# Questions at the interface: a minibinder against archaeal ribosomal protein uL13

The target is large ribosomal subunit protein uL13 from Archaea, a component of the ribosome's large subunit. The sequence used here may be one domain of it.

Target sequence: MSKMIIDANGAVFGRLCSFVAKKILEGSEVAIINSEKAIITGNKKDIIGKYDAVVRKGGHSQKGPRYNRDPSRMLKRGIRGMLPDHRKGIGKEALSKVKCYNEIPEEFKDSKVLKINAVKKVKSMSLKELSEKI

The binder is an 82-residue minibinder, and this is the design we start from.

Starting binder: SLAEELRRLVARLEALAARIRDMVRSGDFELDDLKDLIDRFYNTMENVRELPIDEKAKYADRLFRLLLEIDIYKSYYESLRQ

Co-folded model of the target and the binder:
């Protein structure tokens, strides 16, 4: 089966995750490029404000909370959430069929990509911005 | 009915997240109480995962933000337990 390459630039996170989850459950192998440019709609201050309590409490000098700040891993985590229970082999197997990349890996620079609709008229925050502030 | 079930599960996830957030902000809590809330959150999330993708897609952004927040709280709990 040929590999599907999806450009996440400007793609709404929820639509992207659900689309990819359906494709990998169908057996497609999916690569996602520009993962850091996927967007979450909403007011930036509201989105970030929910994390302040945890980030500040994790100020223990030796052992603060450890959390993933890599946009590509954030995206894969979101896709995992759209899949069935990991105890069922279909969900576990499907997740192995997706790879998320930040920016554009050299191997994909000249590849034909599928683009998910961008929404530029609404307040939004990219995964890159979110990763930098949490 | 599936849409209604999902709406109730999302509301429960938000309520659990708020309780965890308030507990951590207060700084006055037992580790077992924090663990219990976090476990309840993930159990509720497992029920969400078993619903059809088309229903879950409507809440995907919200579900991701909740999951990311609670993953961070779980890491915080683990740091305190050690």
């Amino acid at each position: 089966m040929s590999k599907m390459i999806i450009d996440a630039n400007g793609a709404v996170f929820g639509r992207l995750c659900s689309f990819v989850a359906k494709k990998i459950l169908e057996g497609s192998e999916v690569a996602i490029i520009n993962s850091e440019k996927a967007i979450i709609t909403g007011n930036k201050k509201d989105i970030i404000g929910k994390y302040d309590a945890v980030v500040r409490k994790g100020g223990h000098s030796q052992k603060g909370p450890r959390y993933n700040r890599d946009p590509s891993r954030m995206l894969k985590r979101g896709i995992r959430g759209m899949l069935p229970d990991h105890r069922k082999g279909i969900g576990k197997e499907a997740l192995s069929k997706v790879k998320c990349y930040n920016e554009i890996p050299e191997e994909f620079k000249d590849s034909k990509v599928l683009k998910i609709n961008a929404v530029k008229k609404v307040k939004s925050m990219s995964l890159k911005e979110l990763s930098e502030k949490i | 009915s599936l849409a209604e079930e999902l709406r109730r599960l999302v509301a429960r996830l938000e309520a659990l997240a708020a309780r965890i957030r308030d507990m951590v902000r207060s700084g006055d809590f037992e580790l077992d109480d924090l663990k219990d809330l976090i476990d309840r959150f993930y159990n509720t999330m497992e029920n969400v995962r078993e619903l059809p993708i088309d229903e879950k897609a409507k809440y995907a952004d919200r579900l991701f933000r909740l999951l990311l927040e609670i993953d961070i709280y779980k890491s915080y709990y683990e740091s305190l337990r050690q």

Nothing here has been tested at the bench: the structures are predicted, and each effect is called from how a structure prediction model scores the interface.

Where does the binder sit? Mostly its third helix lies against the target. Binder Phe64 packs among target Phe13, Ile40, Met74 and Gly78, while binder Ile72 lies against target Tyr51, Val54, Tyr67 and Ile134. Charge matters too: binder Asp54 pairs with target Lys22, and binder Lys56 hydrogen-bonds to the backbone of target Met82. Helices 1 and 2 add a few contacts at the edges.

Each candidate changes the parent, the best design so far, and replaces it only if it is predicted to do better.

## Leu51 to Ile

May I ask, if you don't mind, whether Leu51 to Ile, in a loop of the binder, is bad news for binding? Neither bad nor good, by prediction; the parent stays. Leu51 has no steady contact with the target, and neither does Ile51. The swap keeps a nonpolar side chain of the same size, which probably explains why so little changes. A few contacts shift elsewhere, without a clear effect.

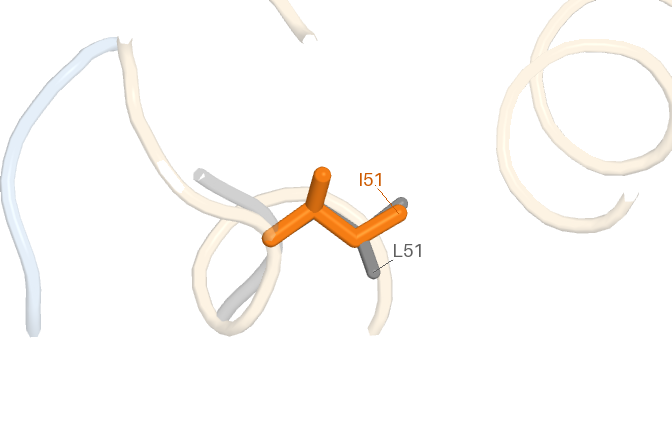
Leu51 to Ile, with the old side chain gray and the new one orange; no target residue (blue) is close enough to be drawn. Here and below, any dashes link polar atoms that lie close in one sampled model; the discussion ignores those that don't recur across predictions.

## Arg65 to Leu

How would you rate Arg65 to Leu, on helix 3, for affinity: positive, negative or null? Positive, most likely, and the candidate becomes the parent. Arg65 packs on target Ile40 and Ile47, and Leu65 packs on the same pair. The hydrogen bond from the residue's own backbone to target Tyr51 also survives, since the mutation alters only the side chain. The likely reason for the gain is that a nonpolar side chain suits two isoleucines better than a charged one.

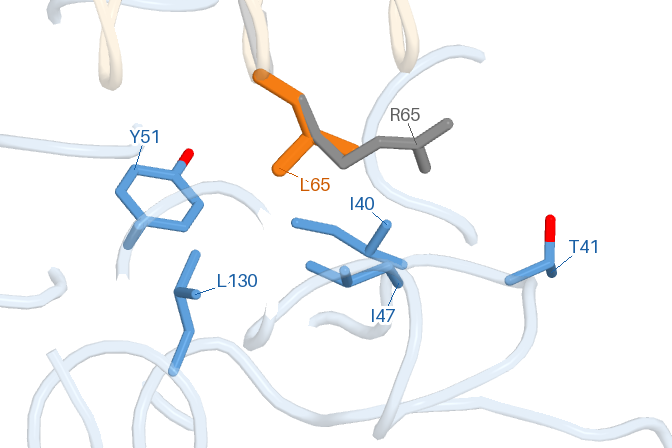
Arg65 to Leu, drawn with target Ile40, Thr41, Ile47, Tyr51 and Leu130.

## Asp61 to Glu with Leu67 to Glu

Would you be so kind as to say whether a candidate with both Asp61 to Glu and Leu67 to Glu, on helix 3, binds more tightly or more loosely than the parent? More tightly, the model predicts, and it becomes the new parent. Asp61 hydrogen-bonds to the backbone of target Gly14. Glu61 keeps that bond, adds hydrogen bonds to target Thr41, and packs on Phe13 and Ile40. Leu67 packs on target Arg77, whereas Glu67 forms a salt bridge with target Arg80. Extra length at 61 and a negative charge at 67 could each help, but the pair was tried together, so neither can claim the credit.

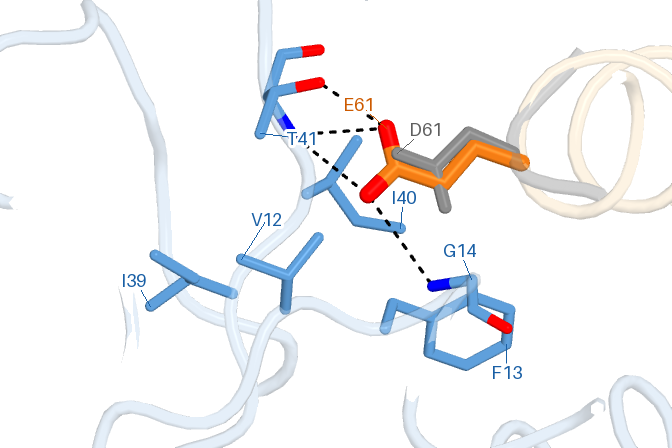
Asp61 to Glu, drawn with target Val12, Phe13, Gly14, Ile39, Ile40 and Thr41.

## Glu61 to Asp with Glu67 to Ile

Please excuse the basic question, but what do Glu61 to Asp and Glu67 to Ile, made together, do to affinity? They reduce it, according to the prediction, so the parent stays. Asp61 still reaches the backbone of target Gly14 and packs on Ile40, but the hydrogen bonds to Thr41 are gone. Ile67 gives up the salt bridge with target Arg80 and makes only slight contact with Arg77. Lost polar contacts are a plausible cause, though the two positions cannot be separated here.

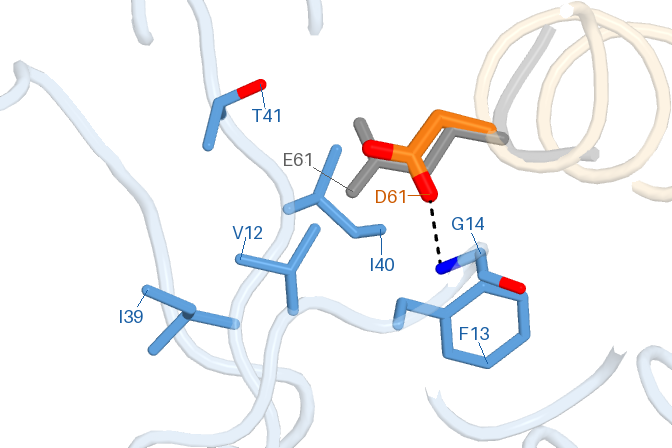
Glu61 to Asp, drawn with target Val12, Phe13, Gly14, Ile39, Ile40 and Thr41.

## Lys56 to Asp

Is complex formation favoured or disfavoured by Lys56 to Asp, near the start of helix 3? Strongly disfavoured, by prediction, and the parent stays. Lys56 packs on target Met82 and hydrogen-bonds to its backbone. Asp56 loses that bond and only grazes the methionine. The probable reason is that a short, negative side chain is a poor stand-in for a long, positive one here.

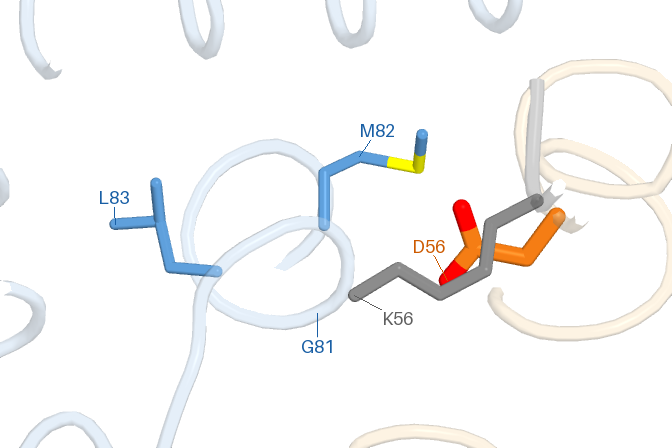
Lys56 to Asp, drawn with target Gly81, Met82 and Leu83.

## Glu67 to Met with Glu69 to Lys

Might one ask whether Glu67 to Met and Glu69 to Lys, together on helix 3, are bad news for binding? Yes, they are predicted to be, and the parent stays. Glu67 has a salt bridge with target Arg80; Met67 packs on Arg77 instead. Glu69 packs on target Tyr51, and Lys69 packs on both Tyr51 and Lys50. Swapping two negative charges for a neutral and a positive one, close to basic target residues, probably costs something, but the shares are unknown.

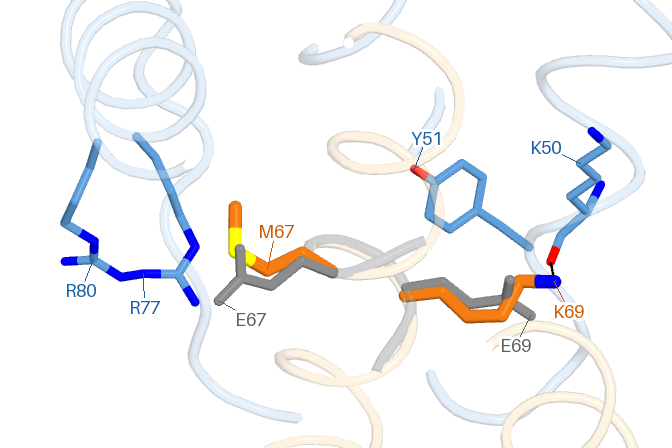
Glu67 to Met and Glu69 to Lys, drawn with target Lys50, Tyr51, Arg77 and Arg80.

## Met45 to Phe

Is Met45 to Phe, on helix 2, positive, negative or null for affinity? Null, most likely, and the parent stays. Neither Met45 nor Phe45 has a steady contact with the target. Some contacts made by other residues come and go, including two of Glu61's, yet the prediction hardly responds. An aromatic ring with no target partner would be expected to do little.

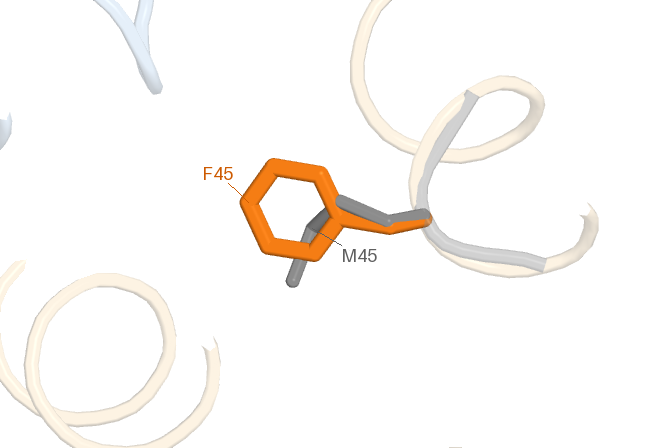
Met45 to Phe, with no target residue close enough to be drawn.

## Glu55 to Val with Tyr73 to Lys and Ser75 to Leu

Three mutations on helix 3 arrive at once: Glu55 to Val, Tyr73 to Lys and Ser75 to Leu. Does this candidate bind more tightly or more loosely than the parent? More tightly, the model expects, and it takes over as the parent. Position 55 has no steady target contact before or after. Tyr73 packs on target Val54; Lys73 keeps that contact and adds a hydrogen bond to the backbone of target Lys50. Ser75 hydrogen-bonds to the backbone of target Arg66, while Leu75 packs on Pro65, Arg66 and Tyr67. The new contacts at 73 and 75 may account for the gain, but no candidate isolates any of the three.

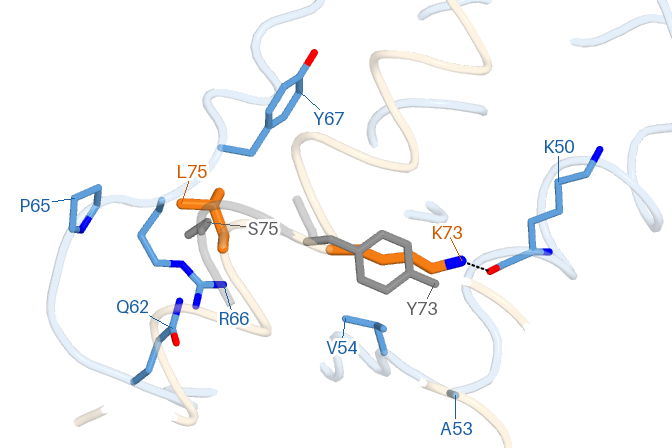
Tyr73 to Lys and Ser75 to Leu, drawn with target Lys50, Ala53, Val54, Gln62, Pro65, Arg66 and Tyr67.

## Met45 to Phe with Asn47 to Arg and Ile53 to Val

What does the trio Met45 to Phe, Asn47 to Arg and Ile53 to Val do to affinity? It leaves it about where it was, by prediction, and the parent stays. Positions 45 and 47, on helix 2, have no steady target contact in either version. At the start of helix 3, Ile53 packs on target Ala21, Lys22 and Leu25; Val53 keeps the first two, loses Leu25, and touches Ser18 and Met82. One nonpolar side chain replacing another of similar shape probably explains the calm.

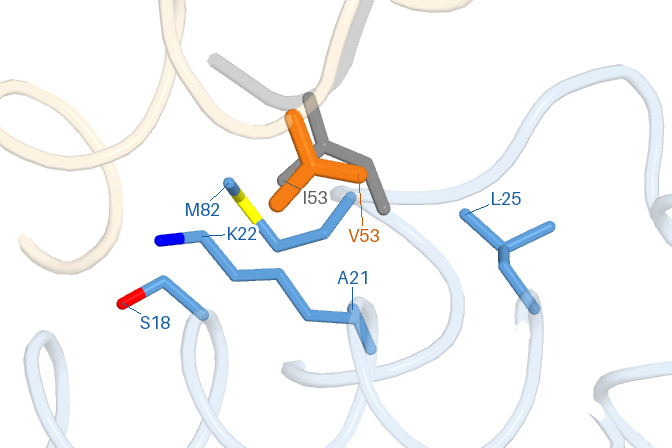
Ile53 to Val, from the candidate with Phe45 and Arg47, drawn with target Ser18, Ala21, Lys22, Leu25 and Met82.

## Ile53 to Val

Now take Ile53 to Val by itself: is complex formation favoured or disfavoured? Neither, the model predicts, and the parent stays. Val53 still packs on target Ala21 and Lys22 but not on Leu25. Binder Glu46 also loses its salt bridge with target Arg87 in this model, without a clear penalty. The smaller side chain seems to cover enough of the same nonpolar surface.

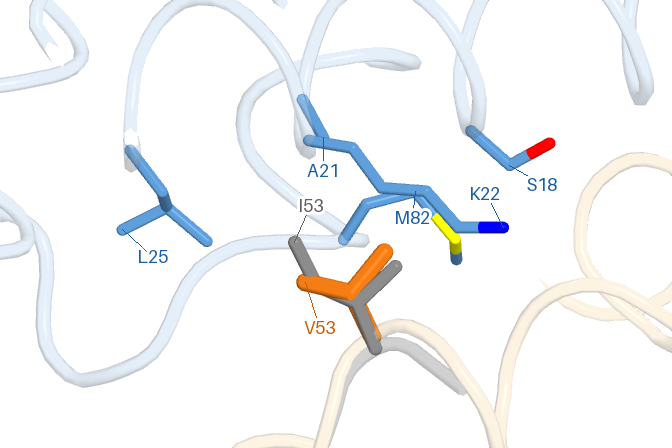
Ile53 to Val alone, drawn with target Ser18, Ala21, Lys22, Leu25 and Met82.

## Glu61 to Phe

I wonder, if I may ask, whether Glu61 to Phe is bad news for the binder. Yes, the prediction says so, and the parent stays. Glu61 hydrogen-bonds to target Thr41 and packs on Ile40 and Thr41. Phe61 gathers nonpolar contacts instead, with Phe13, Ile40, Ile47 and Leu130, but the binder shifts in its predicted placement and helix 1 loses contacts with Gly49 and Lys50. A likely reason is that an aromatic ring cannot replace the carboxylate's hydrogen bonds.

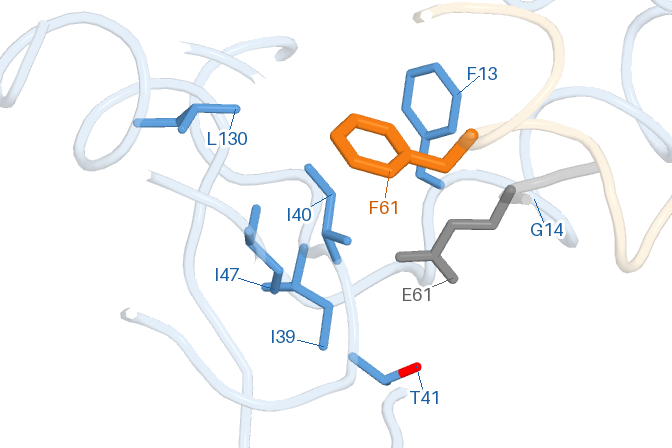
Glu61 to Phe, drawn with target Phe13, Gly14, Ile39, Ile40, Thr41, Ile47 and Leu130.

## Ala15 to Glu

Rate Ala15 to Glu, on helix 1: positive, negative or null for affinity? Null, most likely; the parent stays. Neither Ala15 nor Glu15 has a steady target contact, and no other contact changes. A charge placed away from the target would be expected to matter little.

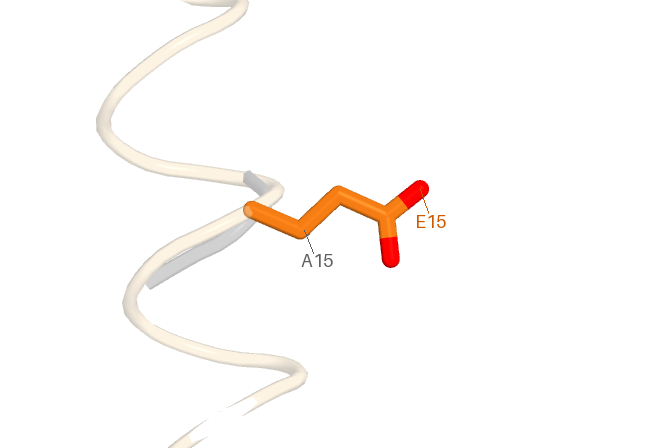
Ala15 to Glu, with no target residue close enough to be drawn.

## Ala15 to Glu with Met45 to Phe and Ile53 to Val

Could you tell me whether combining Ala15 to Glu, Met45 to Phe and Ile53 to Val makes the binder hold more tightly or more loosely? Neither, by prediction; it binds about as well, and the parent stays. Positions 15 and 45 still lack steady target contacts. Val53 packs on target Ser18, Ala21 and Lys22, giving up Leu25. Elsewhere Glu67 pairs with target Arg80, a salt bridge absent from the current parent's model, yet no clear gain follows. The changes appear simply too mild to matter.

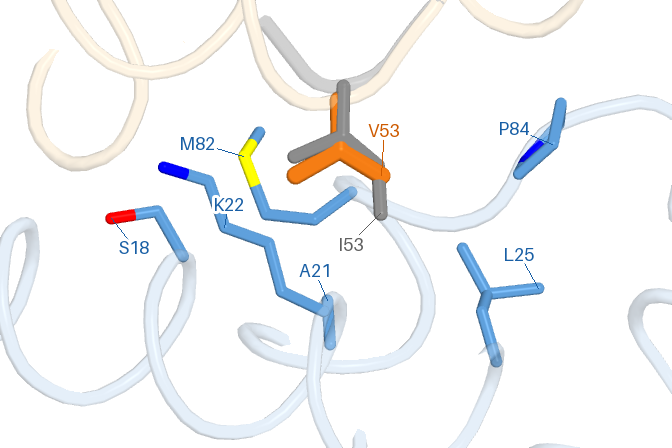
Ile53 to Val, from the candidate with Glu15 and Phe45, drawn with target Ser18, Ala21, Lys22, Leu25, Met82 and Pro84.

## Glu61 to Asp with Ile72 to Pro

Forgive a simple question: what do Glu61 to Asp and Ile72 to Pro, both on helix 3, do to affinity? They reduce it greatly, the model predicts, and the parent stays. Asp61 hydrogen-bonds to the backbone of target Gly14 but loses Thr41 and Ile40. Ile72 packs on target Tyr51, Tyr67 and Ile134; Pro72 keeps only Tyr67 and adds Val55. The backbone hydrogen bond from Glu69 to Tyr51 also disappears. Proline fits poorly inside a helix, which is a plausible main cause, though the pairing leaves that unproven.

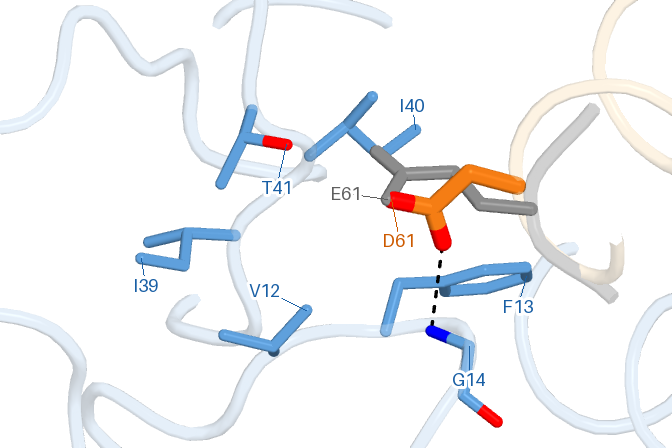
Glu61 to Asp, from the candidate with Pro72, drawn with target Val12, Phe13, Gly14, Ile39, Ile40 and Thr41.

## Met45 to Phe with Ile53 to Val and Ser79 to Lys

Is complex formation favoured or disfavoured by Met45 to Phe, Ile53 to Val and Ser79 to Lys together? Neither, according to the prediction, and the parent stays. Phe45 finds no steady target contact, and Val53 packs on target Ser18, Ala21 and Lys22. Near the end of helix 3, Ser79 touches nothing steadily, while Lys79 comes only marginally near target Lys63. With so little contact at 79, a null result is unsurprising.

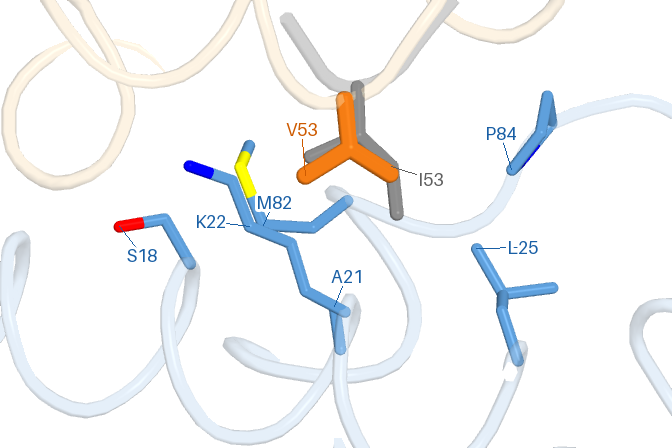
Ile53 to Val, from the candidate with Phe45 and Lys79, drawn with target Ser18, Ala21, Lys22, Leu25, Met82 and Pro84.

## Arg25 to Leu with Glu46 to Gln and Lys56 to Arg

And would Arg25 to Leu, Glu46 to Gln and Lys56 to Arg, one on each helix, be bad news for binding? Yes, most likely, and the parent stays. Arg25 has a salt bridge with target Asp52 and a hydrogen bond to the backbone of Gly49; Leu25 has only a faint contact with Ala53. Glu46 pairs with target Arg87, and Gln46 makes no steady contact. Arg56 still packs on target Met82 and hydrogen-bonds to backbone there. The two lost salt bridges are the likelier culprits, but the trio cannot be pulled apart.

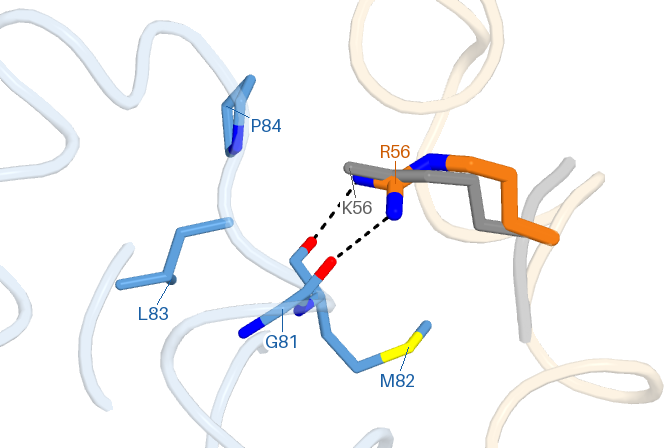
Lys56 to Arg, drawn with target Gly81, Met82, Leu83 and Pro84.

## The design that remains

The best design is the parent that emerged from the Val55, Lys73 and Leu75 candidate, which also carries Leu65, Glu61 and Glu67. It is predicted to bind far better than the starting binder.

Final binder: SLAEELRRLVARLEALAARIRDMVRSGDFELDDLKDLIDRFYNTMENVRELPIDVKAKYAERLFLLELEIDIKKLYYESLRQ

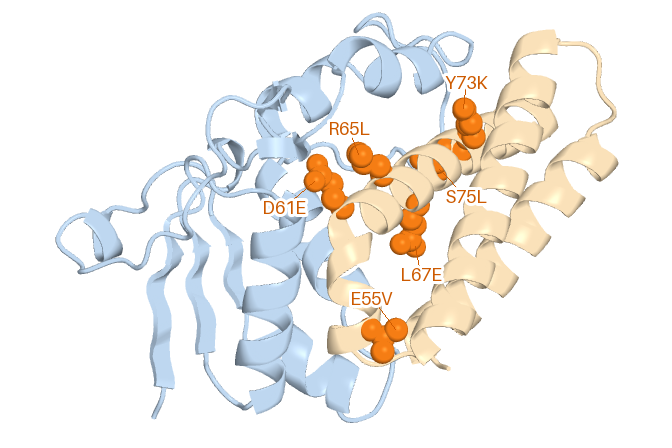
The whole final complex, with the target pale blue, the binder pale orange, and the side chains that differ from the start shown as orange spheres.

## What does this target want from a binder?

The predictions favor a third helix that mixes nonpolar and charged side chains, each matched to its neighbours. At 65, a nonpolar leucine suits target Ile40 and Ile47, the clearest single gain. At 61, glutamate looks best: phenylalanine alone does worse, and aspartate appears only in losing pairs, each time without the bonds to target Thr41. At 56, keep a long, positive side chain for the backbone around Met82; aspartate is strongly disfavoured, while arginine keeps the contact but was never tried alone.

At 53, isoleucine and valine serve about equally against target Ala21 and Lys22. Lysine at 73 and leucine at 75 are promising, with the credit shared among three mutations. Glutamate at 67 and 69 seems sensible near target Arg80 and Lys50, but the evidence comes from combinations, and the salt bridge from 67 is not present in every model. The same caution covers Arg25 and Glu46, whose salt bridges with target Asp52 and Arg87 are probably worth keeping.

What should be avoided? Proline at 72, most likely, along with trading matched charges for side chains that cannot replace them. Changes at 15, 45 and 51, which do not steadily touch the target, are predicted to make little difference, so effort is better spent where the binder meets it.